# Side-chain changes in a minibinder against an Spx protein

The target is an RNA polymerase-binding regulatory protein from Lactobacillaceae, in the Spx subfamily of the arsenate reductase (ArsC) family.

Target sequence: MINLCVLPSTASCRKAHRWLLEHRIPFHERNMNAQPLTETEIKHLLQYTYNGIDDSISTKSNAYHQLSKTTPIEDMPLSEAVRVLSQTPQLLRRPIIFDDHRLLCGFNQDEIRMFIPREQRVLKMQAMSEHQMA

Starting binder, 81 residues: MSSLEERLVDLIILQIMALGRKRAERNVLKIIEEKGLKTLEQVEEALIEDAGPQKPNGPTEEQIKQAKEILEKAKEKVKEQ

Folding the sequences together gives this model.
């Protein structure tokens, strides 16, 4: 099951939501203000990052700039950084999209294709072949 | 390299995978200094408590090299305690 973790009033989250609907990919939407990612969930998702925890952090957010004035997240041990991200979802890139095998931080029209199920790709290829042969 | 050092390299690799090279080094050295760690066994215990997850595909050769470099710095820091 794909999890779409969002914050309200975020254009990238709306784009991801629409993209998943258009591709008929089932997903569970989760408002990170109402149901923040837990520390356990964030630690688990780190295994799917390319550059570690930095993949998930929004360095352009006001929350990031305010935090950097007192204790930069770059200076925290792993457990503390994870706790802070859990407590303050505004520090995270959005949306956070994941399933049991992969993670995407933020909306990217090319990268989000990783969530297209293999079965759906096969059926789509079959439909294209039949159409072209007609 | 000793079995303790091999385990430390593995733990430091997990730090690099979770935090990136630069943060991993700062965190390891900071833990040693702030907790007054005097042995590599104590460093192992501390890193186990703050360990990140293993990645499905394992570490890159560069990450392994970086972890060994960080271990050498950790060994020097412990001696300074």
């Amino acid at each position: 099951m794909i999890n779409l973790c969002v914050l309200p009033s975020t254009a990238s989250c709306r784009k991801a939501h629409r993209w998943l609907l258009e591709h008929r990919i089932p997903f569970h939407e989760r408002n990170m203000n109402a149901q923040p990612l837990t520390e356990t969930e964030i630690k688990h998702l780190l295994q799917y990052t390319y550059n570690g925890i930095d993949d998930s952090i929004s360095t352009k957010s006001n929350a990031y700039h305010q935090l950097s004035k007192t204790t930069p997240i770059e200076d925290m041990p792993l457990s503390e950084a994870v706790r802070v991200l859990s407590q303050t979802p505004q520090l995270l890139r959005r949306p956070i999209i994941f399933d049991d095998h992969r993670l995407l931080c933020g909306f990217n029209q090319d990268e989000i294709r990783m969530f297209i199920p293999r079965e759906q790709r096969v059926l789509k290829m079959q439909a294209m072949s039949e159409h072209q042969m007609a | 390299m000793s079995s303790l050092e091999e385990r430390l390299v593995d733990l430091i690799i997990l730090q690099i995978m979770a935090l990136g090279r630069k943060r991993a080094e700062r965190n390891v050295l900071k833990i040693i200094e702030e907790k007054g760690l005097k042995t590599l066994e104590q460093v192992e215990e501390a890193l186990i408590e703050d360990a990140g997850p293993q990645k499905p595909n394992g570490p890159t050769e560069e990450q392994i090299k970086q972890a060994k470099e960080i271990l050498e710095k950790a060994k020097e820091k412990v001696k300074e305690q």

## The site

The site spans two stretches of the target, Lys43 to Asp54 and Ile73 to Ser79, each partly helix and partly loop. It offers hydrophobic side chains such as Leu46, Ile53 and Leu78, polar ones such as Gln47 and Ser79, and the acidic Asp54, Glu74 and Asp75.

The binder's first helix brings Ala18 and Leu19 against target Leu78, and its second faces the acidic residues and Pro77. Its third helix meets target Leu78 and Ser79, and the loop that follows runs past target Gln47.

All structures and outcomes here are computed, not measured. Each variant is compared with the reference, the best design up to that point, which is initially the starting binder.

## Arg23 to Asp

Changing Arg23 to Asp gives a variant that is inferior by the score. In the binder's second helix, arginine forms a salt bridge with target Asp54, hydrogen-bonds to the backbone of Ile73 and rests against Glu74. The variant cannot be placed reliably, plausibly because aspartate is short and brings negative charge to an acidic patch.

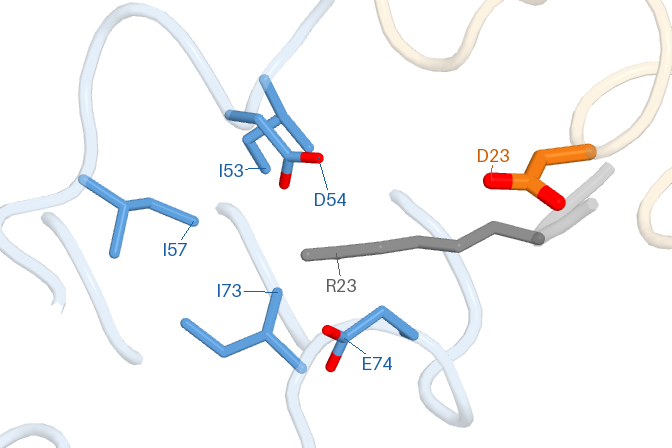
Binder Arg23 (old side chain, gray) to Asp (new, orange), with target residues in blue, including Asp54, Ile73 and Glu74. Each close-up shows one of several predicted models, with close polar atoms joined by dashes; the text follows the consensus of the predictions, so the two can differ.

## Asp50 to Asn

With Asp50 changed to Asn, the design is inferior by the score. This third-helix aspartate touches target Leu78 and hydrogen-bonds to the backbone of Leu78 and Ser79 and to the Ser79 side chain. Asparagine is similar in shape but yields no dependable binding mode, which suggests that the charged carboxylate matters as an acceptor.

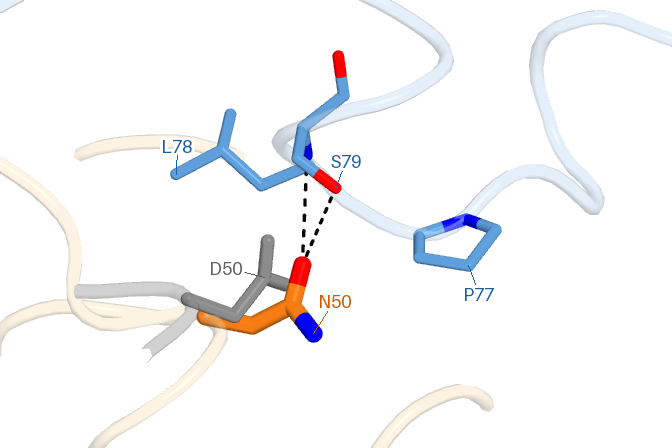
Asp50 to Asn, beside target Pro77, Leu78 and Ser79.

## Asp50 to Tyr

Asp50 to Tyr is also inferior by the score, and its placement is uncertain. A bulky ring probably cannot reproduce aspartate's close hydrogen bonds to target Leu78 and Ser79.

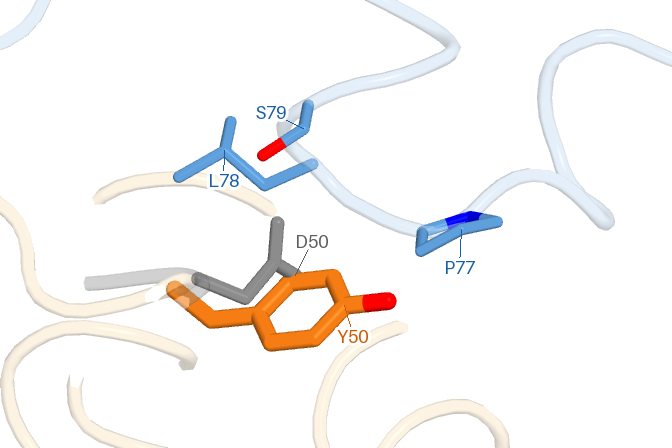
Asp50 to Tyr, laid onto the earlier design's pose, with target Pro77, Leu78 and Ser79.

## Arg23 to Val

The score puts Arg23 to Val far below the reference. No trustworthy complex emerges. Valine, short and nonpolar, can replace neither the salt bridge to target Asp54 nor the hydrogen bond to Ile73, which may explain the drop.

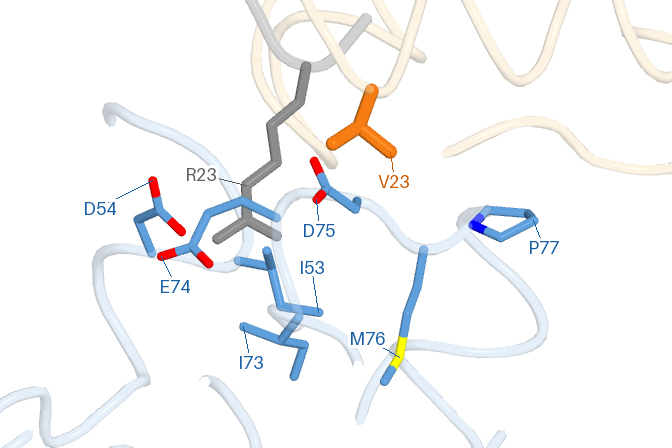
Arg23 to Val, with target Ile53, Asp54 and Ile73 to Pro77.

## Leu19 to Lys

Leu19 to Lys proves inferior by the score. This first-helix leucine makes a hydrophobic contact with target Leu78, whereas the lysine variant has no well-defined placement. A charge is probably costly against that nonpolar surface.

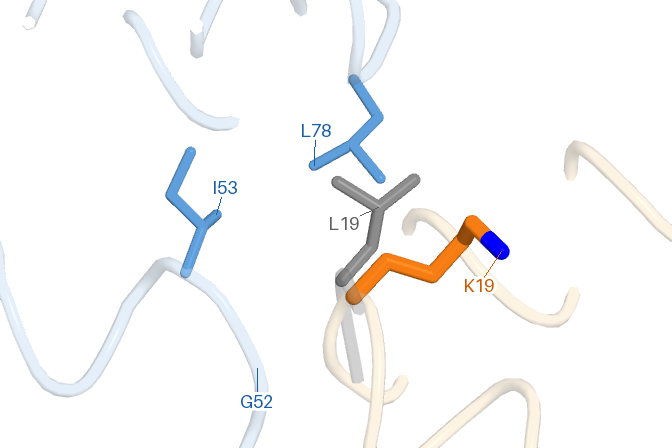
Leu19 to Lys, near target Gly52, Ile53 and Leu78.

## Arg23 to Met

By the score, Arg23 to Met is inferior, and the modelled complex is unreliable. Methionine is long and flexible but lacks the charge and donor groups that arginine offers target Asp54 and Ile73. Length alone appears insufficient.

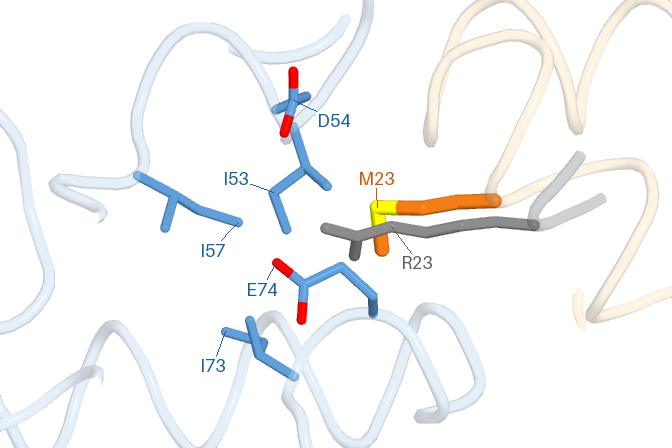
Arg23 to Met, with target Asp54, Ile73 and Glu74 among the residues shown.

## Leu19 to Glu

Changing Leu19 to Glu leaves the design inferior by the score. Leucine's contact with target Leu78 again gives way to an uncertain placement. Since both charges fare poorly, the likely problem is the loss of hydrophobic character.

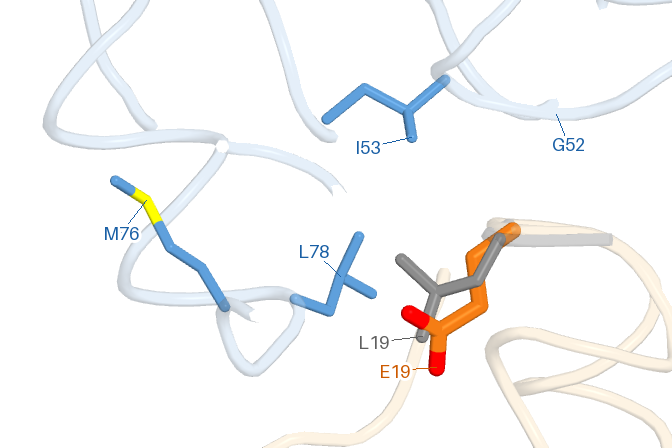
Leu19 to Glu, near target Gly52, Ile53, Met76 and Leu78.

## Met17 to Lys

Met17 to Lys is superior by the score and becomes the reference. The first-helix methionine only grazes target Thr49 and Gly52, while lysine lies against Gln47. A long chain with a charged tip may suit this polar neighbour.

The interface also shifts elsewhere. Binder Ala18 gains contact with target Leu46, and binder Asp50 adds contact with target Pro77 and a backbone-to-backbone hydrogen bond with Ser79. The binder loses the links from its Arg23, Arg26 and Pro53 to target Ile73, Asp75 and Leu46, respectively, so the benefit may not be purely local.

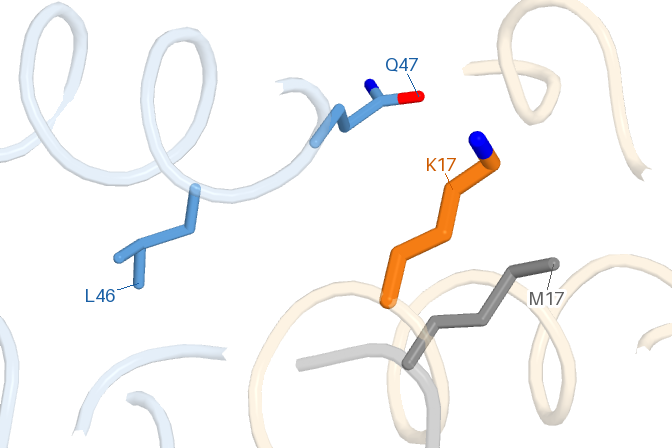
Met17 to Lys, with target Leu46 and Gln47.

## Pro56 to Glu

Pro56 to Glu comes out inferior by the score. The loop proline brushes target Gln47, but glutamate finds no lasting partner. Binder Asn57 loses its backbone hydrogen bond to target Gln47, and binder Asp50 its backbone-to-backbone bond with target Ser79. Glutamate may leave the loop less well seated.

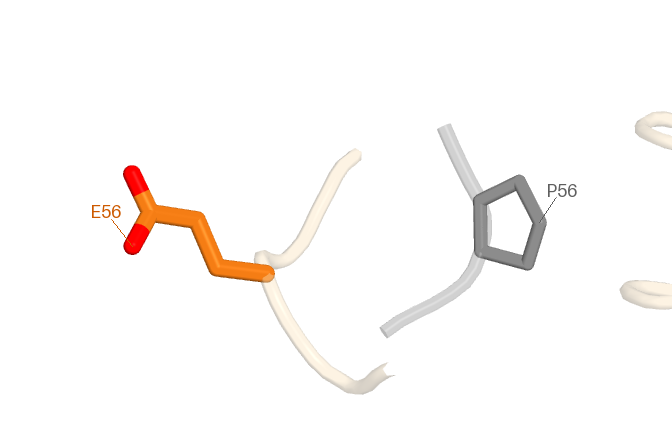
Pro56 to Glu, with the old binder laid onto the new pose and no target residue close enough to draw.

## Pro56 to Ile

Far superior by the score, Pro56 to Ile joins Lys17 in the reference. Isoleucine touches target Gln47 only lightly, as proline does, so its own contacts do not explain the gain.

Elsewhere, binder Arg23 trades its salt bridge with target Asp54 for hydrogen bonds to the backbone of Ile73, Glu74 and Met76, and binder Asp50 loses contact with target Pro77. Perhaps a branched, nonpolar residue shapes the loop so that the whole binder settles differently. Simply removing proline is not enough, as glutamate shows.

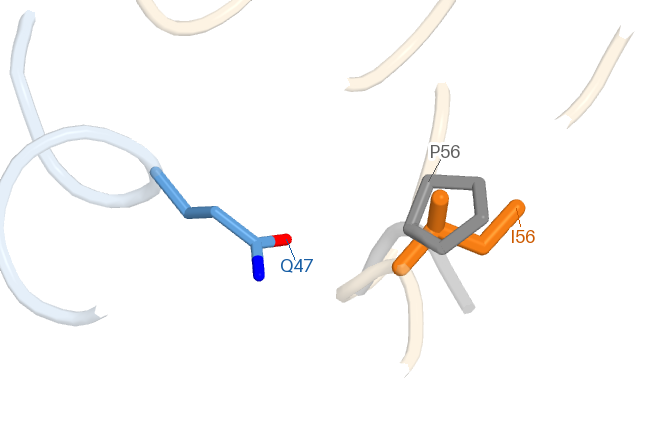
Pro56 to Ile, beside target Gln47.

## Leu14 to Tyr

Leu14 to Tyr is about level by the score and is not kept. The first-helix leucine rests against target Gln47, whereas tyrosine reaches Lys43 and Leu78 and hydrogen-bonds to the Lys43 backbone. Binder Lys17, Arg23 and Ala51 also gain contacts. However, binder Gly52 and Gln54 lose hydrogen bonds to target Lys43, and the latter also to target Gln47. Gains and losses seem to cancel.

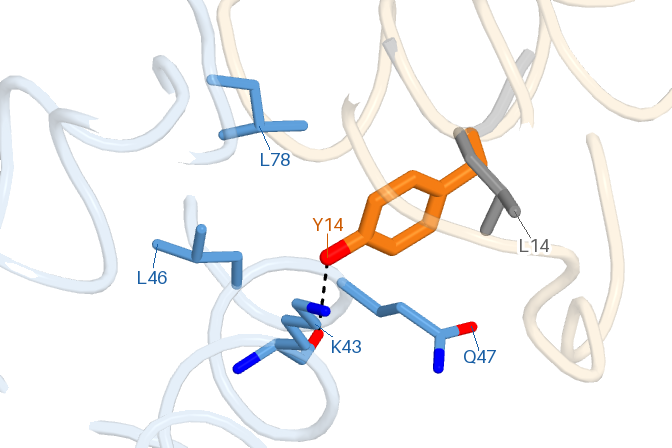
Leu14 to Tyr, with target Lys43, Leu46, Gln47 and Leu78.

## Asn57 to Ile

The score finds Asn57 to Ile superior, and the change is carried forward. In the binder's loop, asparagine touches and hydrogen-bonds to target Tyr48, while its backbone bonds to Gln47. Isoleucine keeps that backbone bond and nestles against both target residues. Nonpolar contact here appears to be worth more than the lost hydrogen bond to the tyrosine.

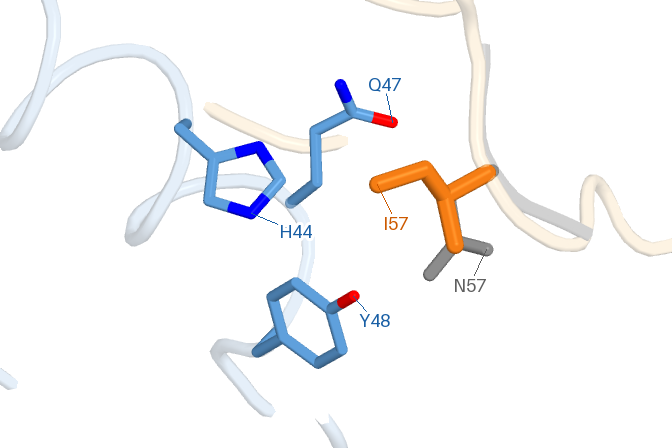
Asn57 to Ile, with target His44, Gln47 and Tyr48.

## Asp50 to Gly

Asp50 to Gly is far inferior by the score, with no credible placement on the target. Glycine removes the side chain that bonds to target Leu78 and Ser79, and it may also loosen the binder's third helix.

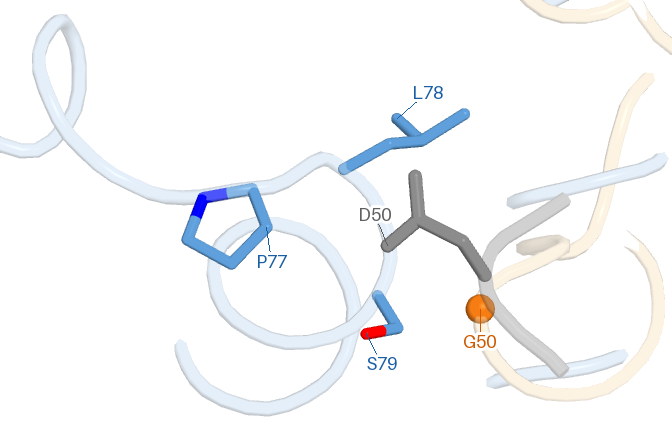
Asp50 to Gly, laid onto the earlier design's pose, with target Pro77, Leu78 and Ser79.

## Leu14 to Tyr, with Ile57 present

On the updated reference, Leu14 to Tyr again makes little difference to the score and is set aside. This time tyrosine retains leucine's contact with target Gln47, while touching Lys43 and Leu78 and bonding to the Lys43 backbone. Binder Arg26, Lys30 and Ala51 gain hydrogen bonds, but binder Gly52 and Gln54 let go of target Lys43. The ring seems to compete with the loop for the same partner.

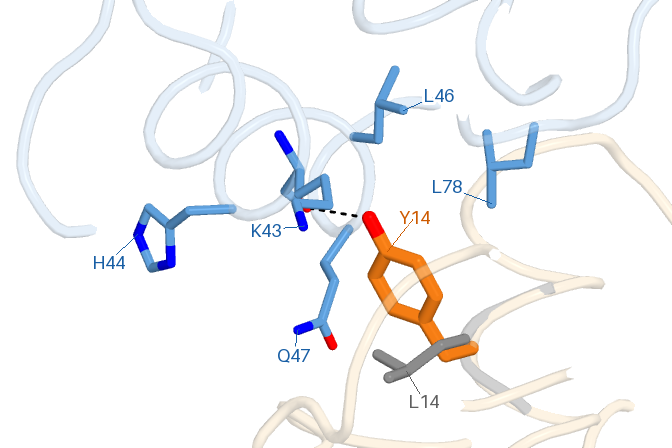
Leu14 to Tyr, with target Lys43, His44, Leu46, Gln47 and Leu78.

## Leu19 to Ala

Changing Leu19 to Ala makes the design far inferior by the score. Alanine loses the contact with target Leu78 and merely skims Gly52. Binder Arg23 gives up its hydrogen bonds to the target backbone and returns to target Asp54, while binder Arg26 gains a bond to the backbone of target Glu74. Taken with lysine and glutamate, this suggests that the position needs bulk as well as hydrophobicity.

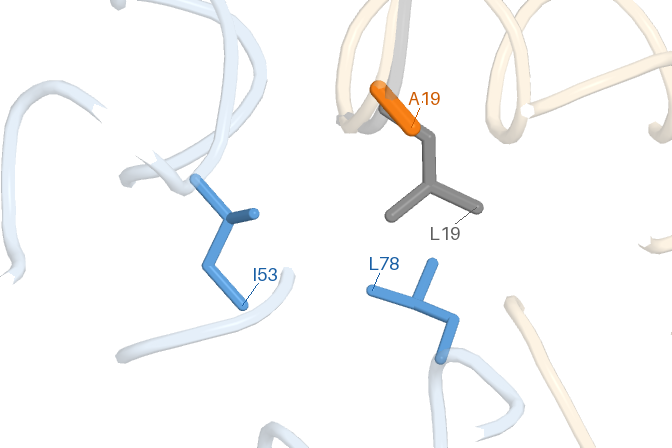
Leu19 to Ala, near target Ile53 and Leu78.

## Lys79 to Ala

Lys79 to Ala leaves the score essentially unchanged and is not adopted. The position lies in the binder's fourth helix, where neither side chain makes sustained contact with the target.

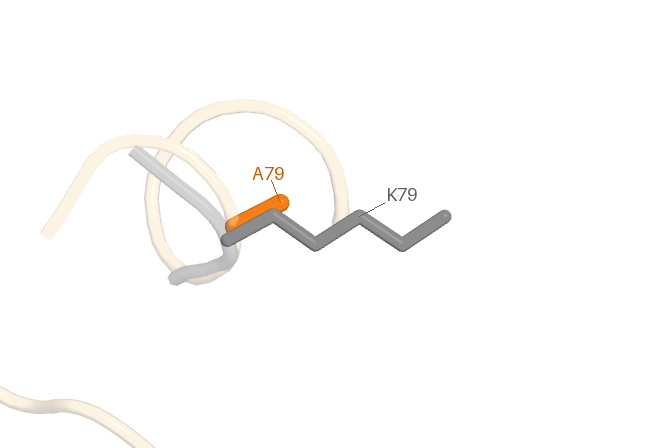
Lys79 to Ala, with no target residue close enough to draw.

## Lys30 to Gln

Lys30 to Gln roughly ties with the reference, which stays in place. This second-helix lysine has only slight contact with target Asp75, and glutamine has no persistent contact, although binder Arg26 gains a bond to the backbone of target Glu74. The lysine's charge seems to contribute little.

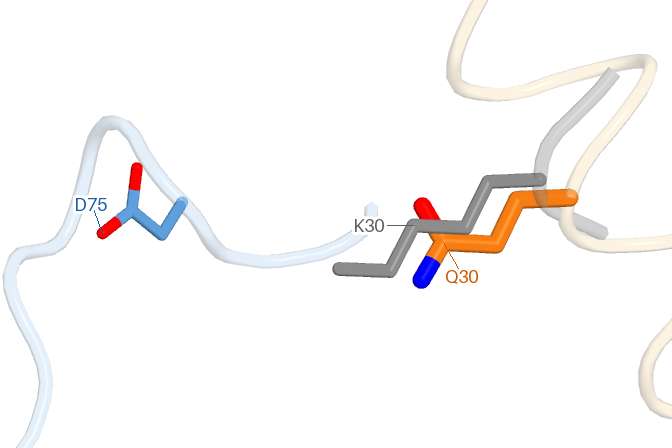
Lys30 to Gln, near target Asp75.

## Asp50 to Thr

By the score, Asp50 to Thr is far inferior, and its binding mode is unresolved. A hydroxyl on a short, branched side chain apparently cannot replace the carboxylate at target Leu78 and Ser79, in keeping with the other substitutions here.

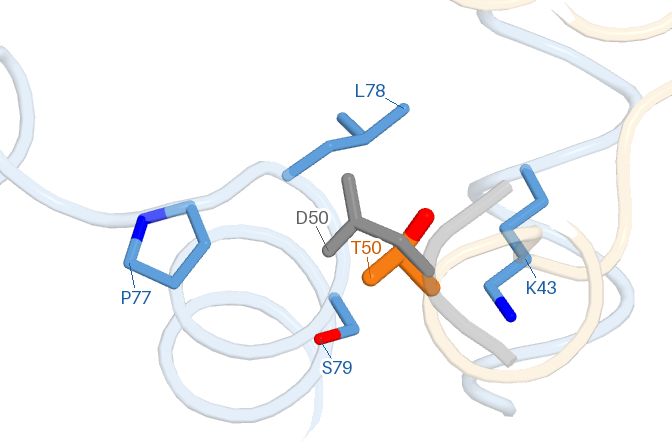
Asp50 to Thr, laid onto the earlier design's pose, with target Lys43, Pro77, Leu78 and Ser79.

## Ala51 to Gln

Ala51 to Gln is inferior by the score. At this third-helix position, both side chains make only marginal contact with target Lys43 and Leu78. Binder Arg23 and Lys30 gain links to target Asp54 and Asp75, respectively, but binder Gly52 and Gln54 lose their hold on target Lys43. The larger side chain may displace the adjoining loop.

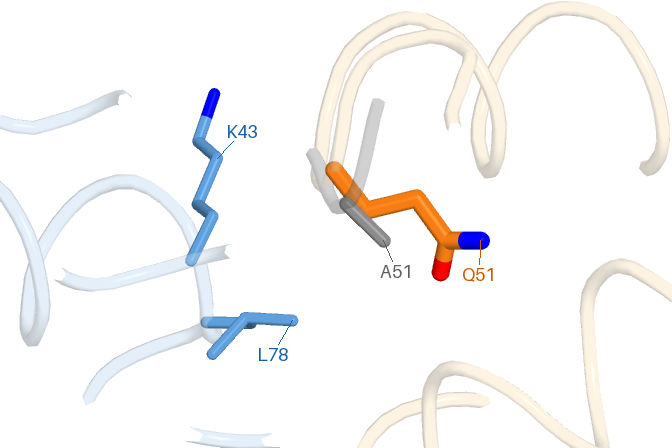
Ala51 to Gln, with target Lys43 and Leu78.

## The final design

The best design carries Met17 to Lys, Pro56 to Ile and Asn57 to Ile. It is far superior to the start by the score, and its interface is predicted with confidence.

Final binder: MSSLEERLVDLIILQIKALGRKRAERNVLKIIEEKGLKTLEQVEEALIEDAGPQKIIGPTEEQIKQAKEILEKAKEKVKEQ

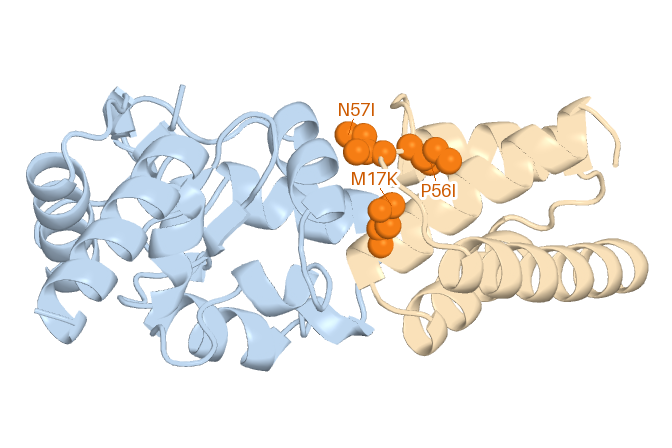
The whole final complex, with the target in pale blue, the binder in pale orange and the changed side chains as orange spheres.

## What this target wants from a binder

The predictions favor keeping Asp50, Arg23 and Leu19 on the binder, since every replacement tried is inferior. Position 50 calls for a compact carboxylate to accept hydrogen bonds from target Leu78 and Ser79. Position 23 calls for a long, positive donor, which in the final model bonds to the backbone of target Ile73, Glu74 and Met76. Position 19 calls for a sizeable hydrophobic side chain against target Leu78, next to where binder Ala18 meets target Leu46, Ile53 and Leu78.

Around target Gln47 and Tyr48, the predictions favor lysine at binder position 17 and isoleucine at 56 and 57, though the benefit at 56 appears indirect. They favor a small residue at 51, which seems to let binder Gly52 and Gln54 hold target Lys43. Tyrosine at 14, glutamine at 30 and alanine at 79 are tolerated without benefit.

They disfavor charge or a tiny side chain at 19, loss of the charged groups at 23 and 50, glutamate at 56 and glutamine at 51. A new contact is no guarantee of better predicted binding, especially when it comes at the expense of existing ones.